The target is a CBS domain-containing protein from Pseudomonadota: MKVSDILRVKGNTLYTISPEDPLAVALDLMSEKDIGSLVVMEQGKLVGMLTFREVIQQVVKNKGSVGDTRVRAAMDSAPHTCAMDTELDEVRRLMLERHARYTPVMEKHMLMGVISFYDVAKAVVEAQDFENKLLKAYIRDWPEDSPDSRFV

The starting design is a 72-residue minibinder: GVEAIVRDFRRFIELFREGDLDGLFELLYDVERRHGERVMRFFFNMGFRRLIDDPSEETVERLIAEIRREFQ

In silico complex, binder last:
């Protein structure tokens, strides 16, 4: 199962923001659209990622306010990205290693979408549940006295 | 139920007021797991957003009333 499979089901709606925008504008956009992440774009290029994590870090640092902070100052300027053909297990491993809840999906330098850890975790669980049902069916049909059995 | 969500929101407020960054992230992830992504987004996009502007107890009680209306 690949990243493209998730985006096909989830859709490719993207919300972006400029690194020069005030952080308050980013917060208002996230609240208005009810989303947890924004991709930071400058001159058609991904330059960063801003999620609830970066926002909370900045507000706590500022003792409860956004002040006049710009998105550039709060954003993750080096987010790890994935490709449309990346396997879900690799994305899951990357997200855990990087502590990333959201990952931009790129293809040939184009932003194709964003996937969340929830998107990946749900897909992995559904795939494992299907495999477990197949395994249980094979065990049920297995001759009880056969020591030379195979699991599939 | 909704009262578990209210208890988690009161804990969220305590962590915000203490400036406990690790506690805030841990709680938001737990809220998502226990109550779903929509509740977690409410805590951030409605709760945290408004508490930045007005951390008063009046705002807190108003948000709790909204939780009871939205998630019952």
């Amino acid at each position: 199962m690949k990243v493209s499979d998730i985006l096909r089901v989830k859709g490719n709606t993207l919300y972006t923001i400029s690194p020069e925008d005030p952080l308050a504008v980013a917060l208002d956009l996230m609240s208005e659209k009810d989303i947890g992440s924004l991709v930071v774009m400058e001159q058609g290029k991904l330059v960063g990622m801003l999620t609830f994590r970066e926002v909370i870090q900045q507000v706590v640092k500022n003792k409860g306010s956004v002040g006049d902070t710009r998105v550039r100052a709060a954003m993750d300027s080096a987010p790890h990205t994935c490709a449309m053909d990346t396997e879900l297990d690799e994305v899951r491993r990357l997200m855990l290693e990087r502590h990333a809840r959201y990952t931009p999906v790129m293809e040939k330098h184009m932003l194709m979408g964003v996937i969340s850890f929830y998107d990946v975790a749900k897909a992995v669980v559904e795939a494992q549940d299907f495999e477990n049902k197949l395994l249980k069916a094979y065990i049920r049909d297995w001759p009880e006295d056969s020591p030379d059995s195979r699991f599939v | 139920g909704v009262e578990a969500i209210v208890r988690d929101f009161r804990r969220f407020i305590e962590l915000f007021r203490e400036g406990d960054l690790d506690g805030l992230f841990e709680l938001l992830y737990d809220v998502e797991r226990r109550h779903g992504e929509r509740v977690m987004r409410f805590f951030f996009n409605m709760g945290f957003r408004r508490l930045i502007d007005d951390p008063s107890e009046e705002t807190v009680e108003r948000l709790i009333a909204e939780i009871r209306r939205e998630f019952q």

The binder's second and third helices cover a hydrophobic patch formed by target Leu27, Met30, Phe52, Val55, Ile56 and Val59, bordered by the charged Asp28, Asp34 and Arg101. Nothing here is measured: every structure and every effect on binding is a computed prediction.

## Variant 1: Arg41Leu

Binder Arg41, on helix 3, lies against target Asp34 and Ile35, forming a salt bridge with Asp34 and a hydrogen bond to its backbone. With leucine here, the target is predicted to find the binder a far tighter partner. Leu41 touches the same residues without the polar bonds, suggesting that compact nonpolar packing suits this spot better. The edit is carried forward.

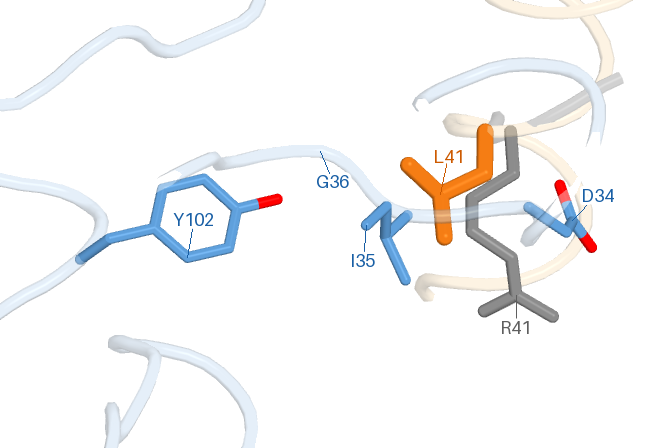
Arg41Leu beside target Asp34 and Ile35, with the old side chain gray, the new one orange and target residues blue. Dashes in these pictures mark polar contacts in a single prediction; the discussion ignores those that don't recur across predictions.

## Variant 2: Asn45Ser

Binder Asn45, on helix 3, hydrogen-bonds to target Asp34 and the backbones of Met30 and Ile35, while its own backbone bonds to Ser31. For predicted binding, Asn45Ser is severely detrimental. The binder can no longer be placed reliably, perhaps because serine is too short to span this network.

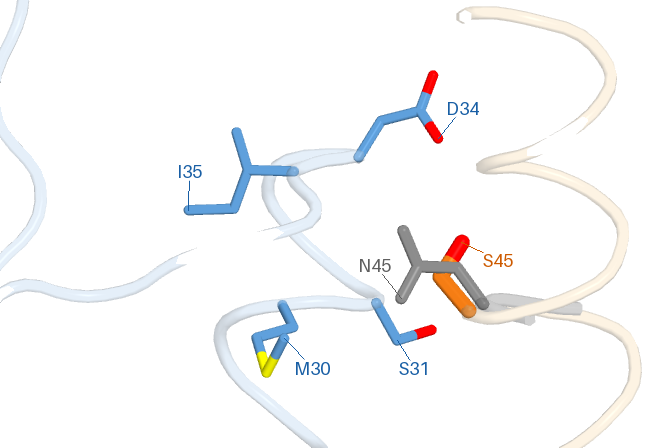
Asn45Ser among target Met30, Ser31, Asp34 and Ile35.

## Variant 3: Phe44Asn

Consider Phe44Asn, which replaces a helix 3 ring nestled among target Met30, Phe52, Val55 and Ile56. Relative to the running best, computed affinity is sharply lowered. No dependable binding arrangement emerges. A small polar amide probably leaves this hydrophobic hollow unfilled.

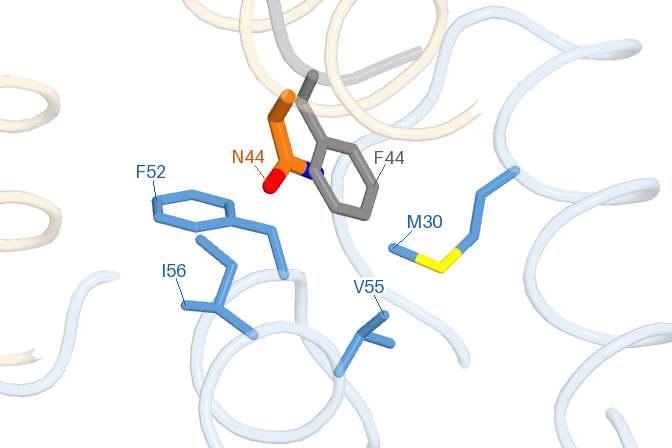
Phe44Asn with target Met30, Phe52, Val55 and Ile56.

## Variant 4: Arg49Asn

Binder Arg49, on helix 3, rests against target Leu27 and forms a salt bridge with Asp28. Built from the running best, the Arg49Asn variant is predicted to be much the weaker binder. Its placement is uncertain; asparagine likely lacks both the reach and the charge for this role.

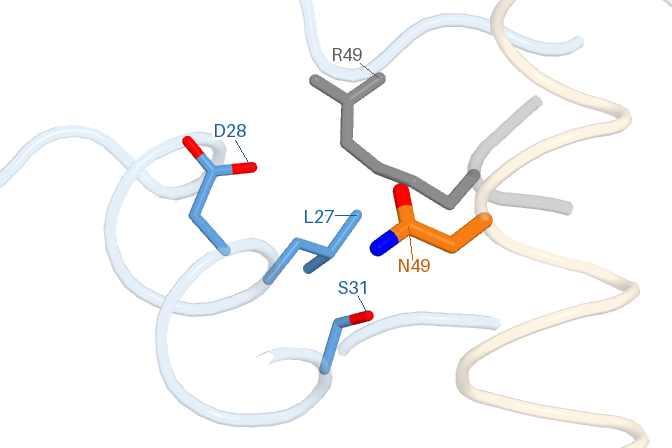
Arg49Asn near target Leu27, Asp28 and Ser31.

## Variant 5: Leu21Ala

Binder Leu21, on helix 2, touches target Ile56, Gln57 and Val60. With alanine, predicted affinity improves over the running best. Ala21 reaches only Val60, and binder Tyr29 loses a hydrogen bond to target Arg53. These losses do not explain the gain, though a smaller side chain may ease crowding. Ala21 joins Leu41 in the running best.

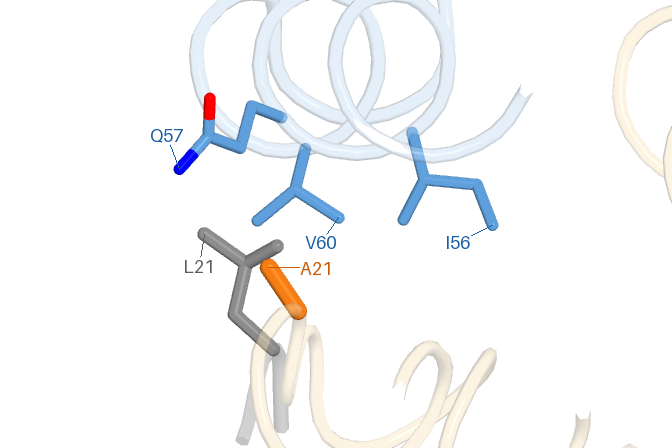
Leu21Ala beside target Ile56, Gln57 and Val60.

## Variant 6: Asn45Arg

This edit puts a long, charged side chain where binder Asn45 bonds with target Met30, Ser31, Asp34 and Ile35. The variant's modelled grip loosens drastically. The prediction settles on no clear complex, plausibly because arginine cannot fit so close to the target backbone.

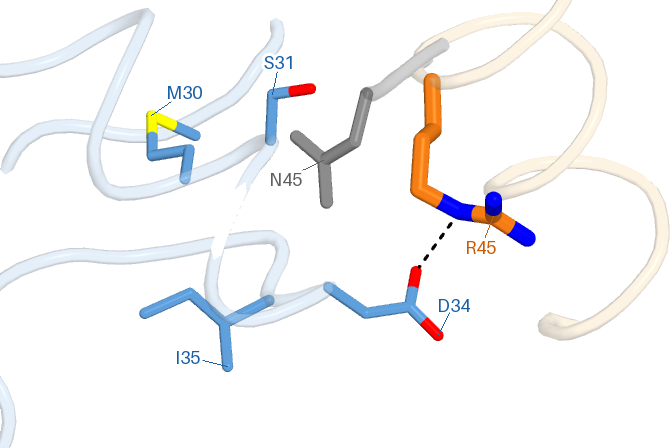
Asn45Arg with target Met30, Ser31, Asp34 and Ile35.

## Variant 7: Leu24Gln

Binder Leu24, on helix 2, leans on target Ile56. If glutamine takes its place, the target is expected to find an essentially unchanged partner. Gln24 still meets Ile56, so this contact seems to tolerate a polar side chain. The running best keeps leucine.

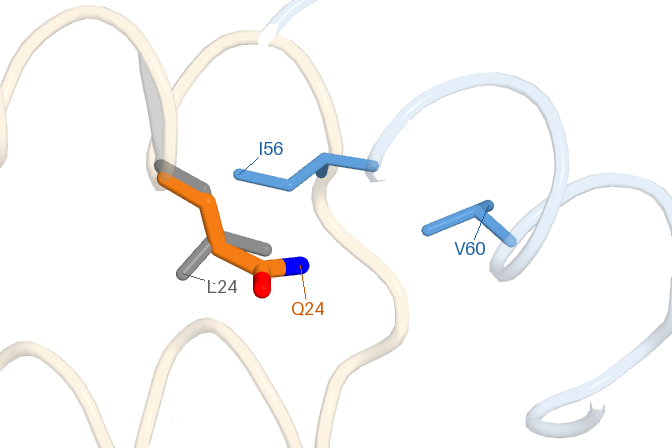
Leu24Gln near target Ile56 and Val60.

## Variant 8: Asn45Asp

Aspartate closely matches the shape of binder Asn45, whose partners include the backbones of target Met30 and Ile35. For computed binding, the edit is strongly detrimental, and the binder's position becomes uncertain. Aspartate cannot donate asparagine's side-chain hydrogen bonds and would bring negative charge near target Asp34. Together with serine and arginine, it suggests that both size and amide chemistry matter here.

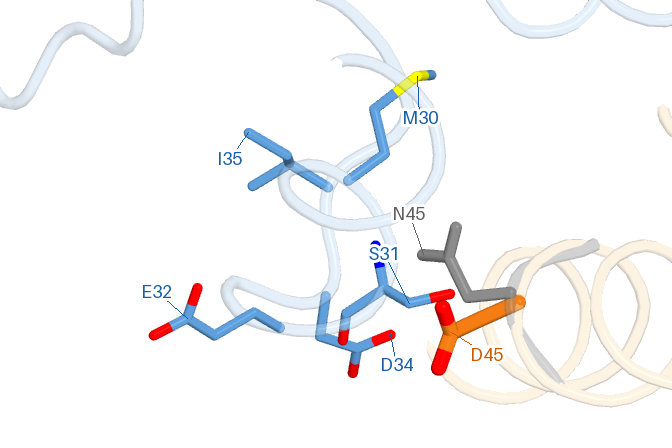
Asn45Asp, laid onto the earlier design's pose, with target Met30, Ser31, Asp34 and Ile35.

## Variant 9: Phe48Tyr

Consider Phe48Tyr, which adds a hydroxyl to a helix 3 ring lying against target Ile56 and Val59. Predicted affinity falls below that of the running best. Tyr48 keeps these contacts, and binder Phe44 gains one with target Leu27, so lost contacts are not the explanation. The hydroxyl may be costly to bury in nonpolar surroundings.

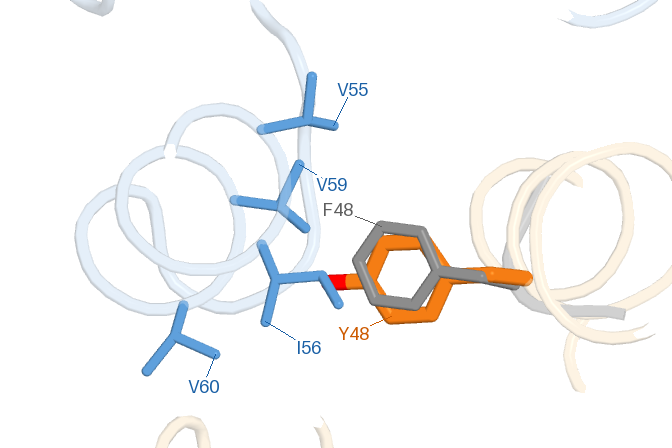
Phe48Tyr beside target Val55, Ile56, Val59 and Val60.

## Variant 10: Glu32Ile

Binder Glu32, on helix 2, forms a salt bridge with target Arg101 and touches Tyr118. The Glu32Ile variant is modelled as a far weaker binder than the running best. Ile32 makes no lasting contact with the target, and losing the charge pair is the likely cost.

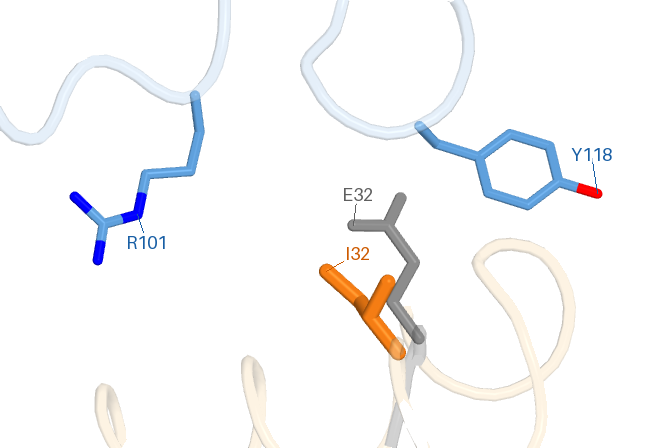
Glu32Ile near target Arg101 and Tyr118.

## Variant 11: Arg49Tyr

Here an aromatic ring replaces binder Arg49, the partner of target Leu27 and Asp28. Predicted affinity is greatly diminished versus the running best, and no trustworthy placement results. Tyrosine is large but, like asparagine, uncharged, which points to the salt bridge as important.

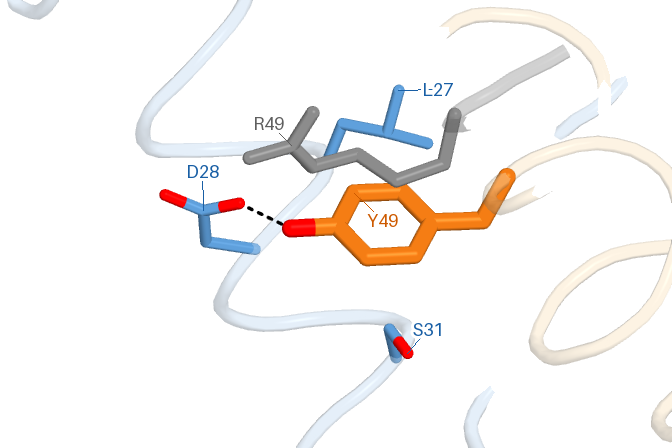
Arg49Tyr with target Leu27, Asp28 and Ser31.

## Variant 12: Glu32Arg

This edit reverses the charge of binder Glu32, which pairs with target Arg101 and lies against Tyr118. The variant's predicted grip loosens. Like isoleucine, Arg32 finds no stable partner on the target, again suggesting a need for negative charge. The contacts do not explain why arginine costs less than isoleucine.

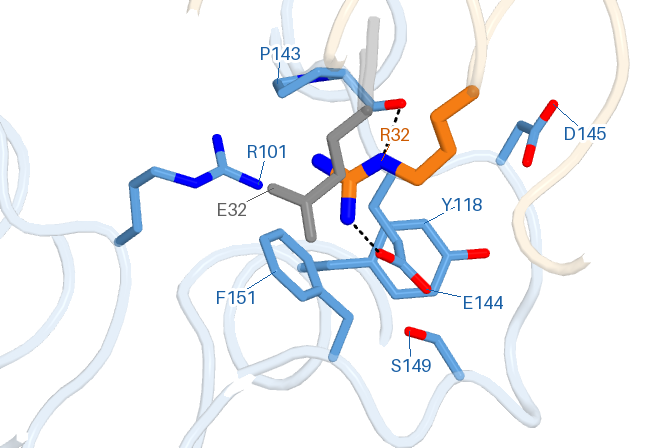
Glu32Arg with target Arg101, Tyr118 and C-terminal residues including Glu144 and Asp145.

## Variant 13: Phe25Ile

Binder Phe25, on helix 2, sits against target Arg53, Ile56 and Gln57. With isoleucine here, the target is predicted to find a tighter partner. Ile25 has the same neighbours, so the contacts alone give no reason; its compact, branched shape may fit the target helix better. The edit is carried forward with Ala21 and Leu41.

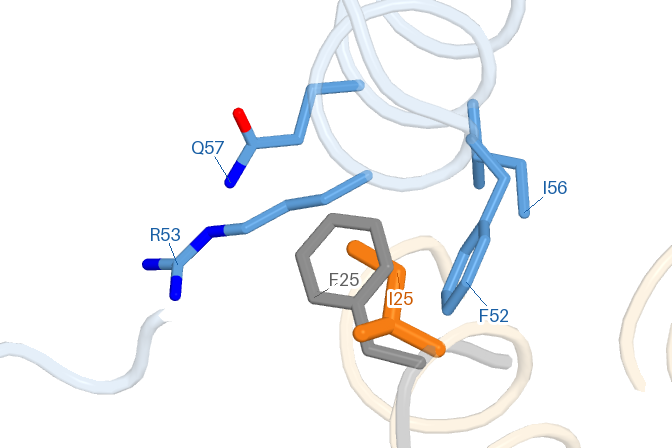
Phe25Ile beside target Phe52, Arg53, Ile56 and Gln57.

## Variant 14: Phe48Met

A flexible nonpolar chain replaces the ring of binder Phe48, which touches target Ile56 and Val59. For predicted binding, Phe48Met is roughly neutral. Met48 retains only the Ile56 contact, suggesting that an aromatic ring is dispensable. The edit is not kept.

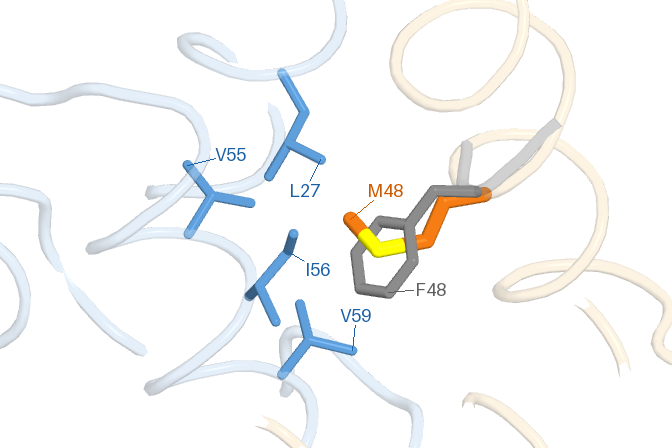
Phe48Met among target Leu27, Val55, Ile56 and Val59.

## Variant 15: Phe48Leu

Consider leucine at the same position, where binder Phe48 meets target Ile56 and Val59. Computed affinity is neither appreciably raised nor lowered. Leu48 only grazes target Val55 and Ile56, while binder Phe16 gains contact with target Gly64 and binder Phe44 loses target Ile56. Position 48 seems to need nonpolar character more than an exact shape. Phenylalanine stays.

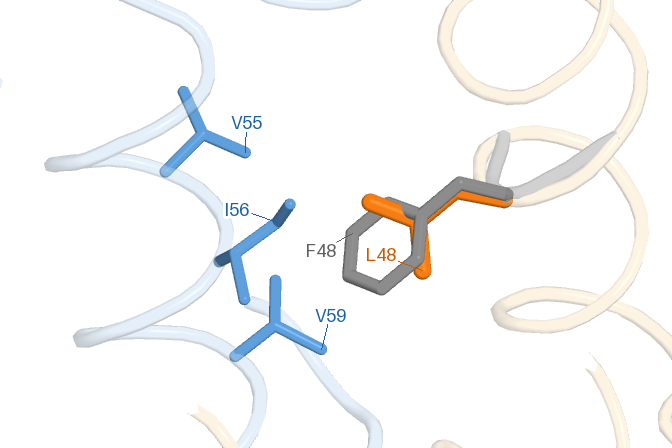
Phe48Leu near target Val55, Ile56 and Val59.

## Variant 16: Leu24Met

Methionine replaces binder Leu24 against target Ile56. Built from the running best, this variant is predicted to bind about as strongly. Met24 preserves the contact, as glutamine does, which supports reading this position as permissive. Leucine is retained.

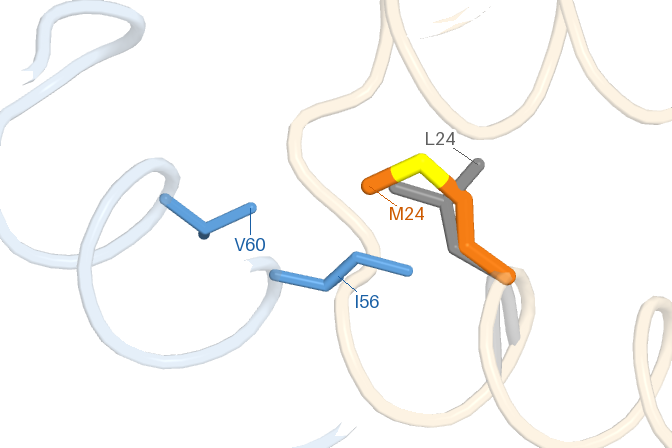
Leu24Met beside target Ile56 and Val60.

## Variant 17: Met46Arg

Binder Met46, on helix 3, has no persistent contact with the target. With arginine, expected affinity stays near that of the running best. Arg46 does not engage the target either, which probably explains why the added charge matters little. The edit is set aside.

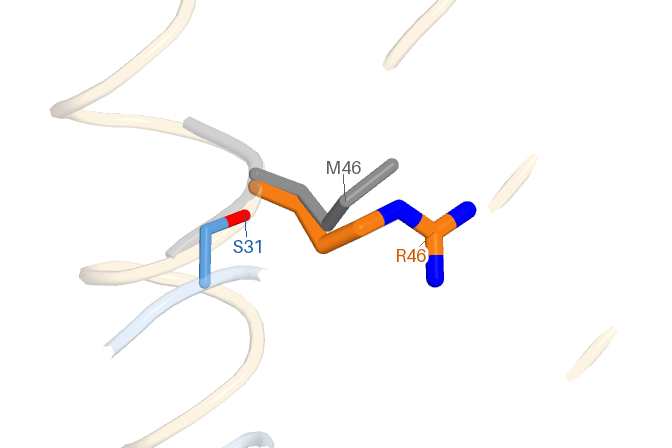
Met46Arg with target Ser31.

## Variant 18: Ile52Met

Binder Ile52, on helix 3, rests on target Val59. With methionine, the modelled grip neither tightens nor loosens noticeably. Met52 also reaches Val59, so either nonpolar side chain appears adequate. Isoleucine remains.

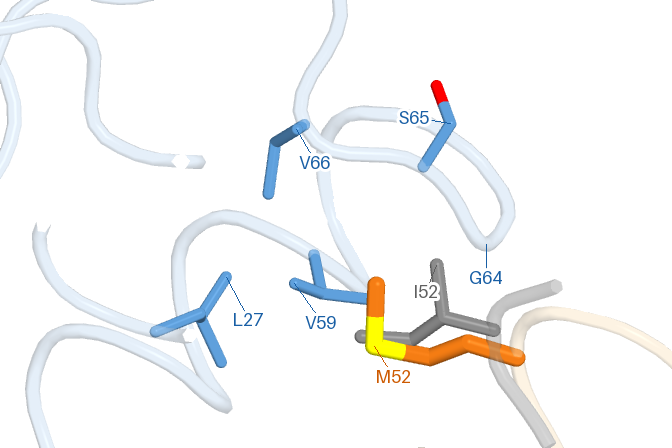
Ile52Met near target Leu27, Val59, Gly64 and Ser65.

## The resulting design

The overall best carries Arg41Leu, Leu21Ala and Phe25Ile: GVEAIVRDFRRFIELFREGDADGLIELLYDVERRHGERVMLFFFNMGFRRLIDDPSEETVERLIAEIRREFQ

Its interface is confidently modelled, and it is predicted to bind far more strongly than the starting design.

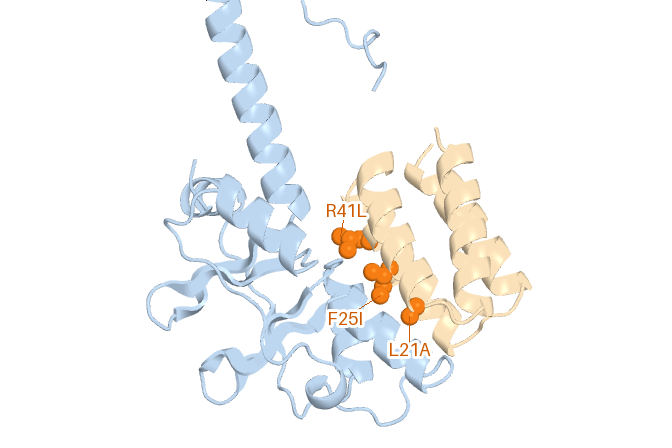
The whole final complex, with the target pale blue, the binder pale orange and side chains that differ from the start as orange spheres.

## What this target wants

The predictions favor a hydrophobic centre flanked by specific polar partners. Binder Phe44 fills the hollow by target Met30 and Phe52, and binder Asn45 offers a neutral amide to the target backbone. Binder Glu32 and Arg49 supply opposite charges to target Arg101 and Asp28, respectively. Every replacement tried at these positions lowers predicted affinity.

Around them, the predictions favor compact nonpolar side chains on the binder: leucine at 41, alanine at 21 and isoleucine at 25. Position 48 accepts phenylalanine, methionine or leucine, while 24, 46 and 52 tolerate the edits tried. The predictions argue against adding polar groups at 44 or 48, altering the amide at 45, or breaking the salt bridges at 32 and 49.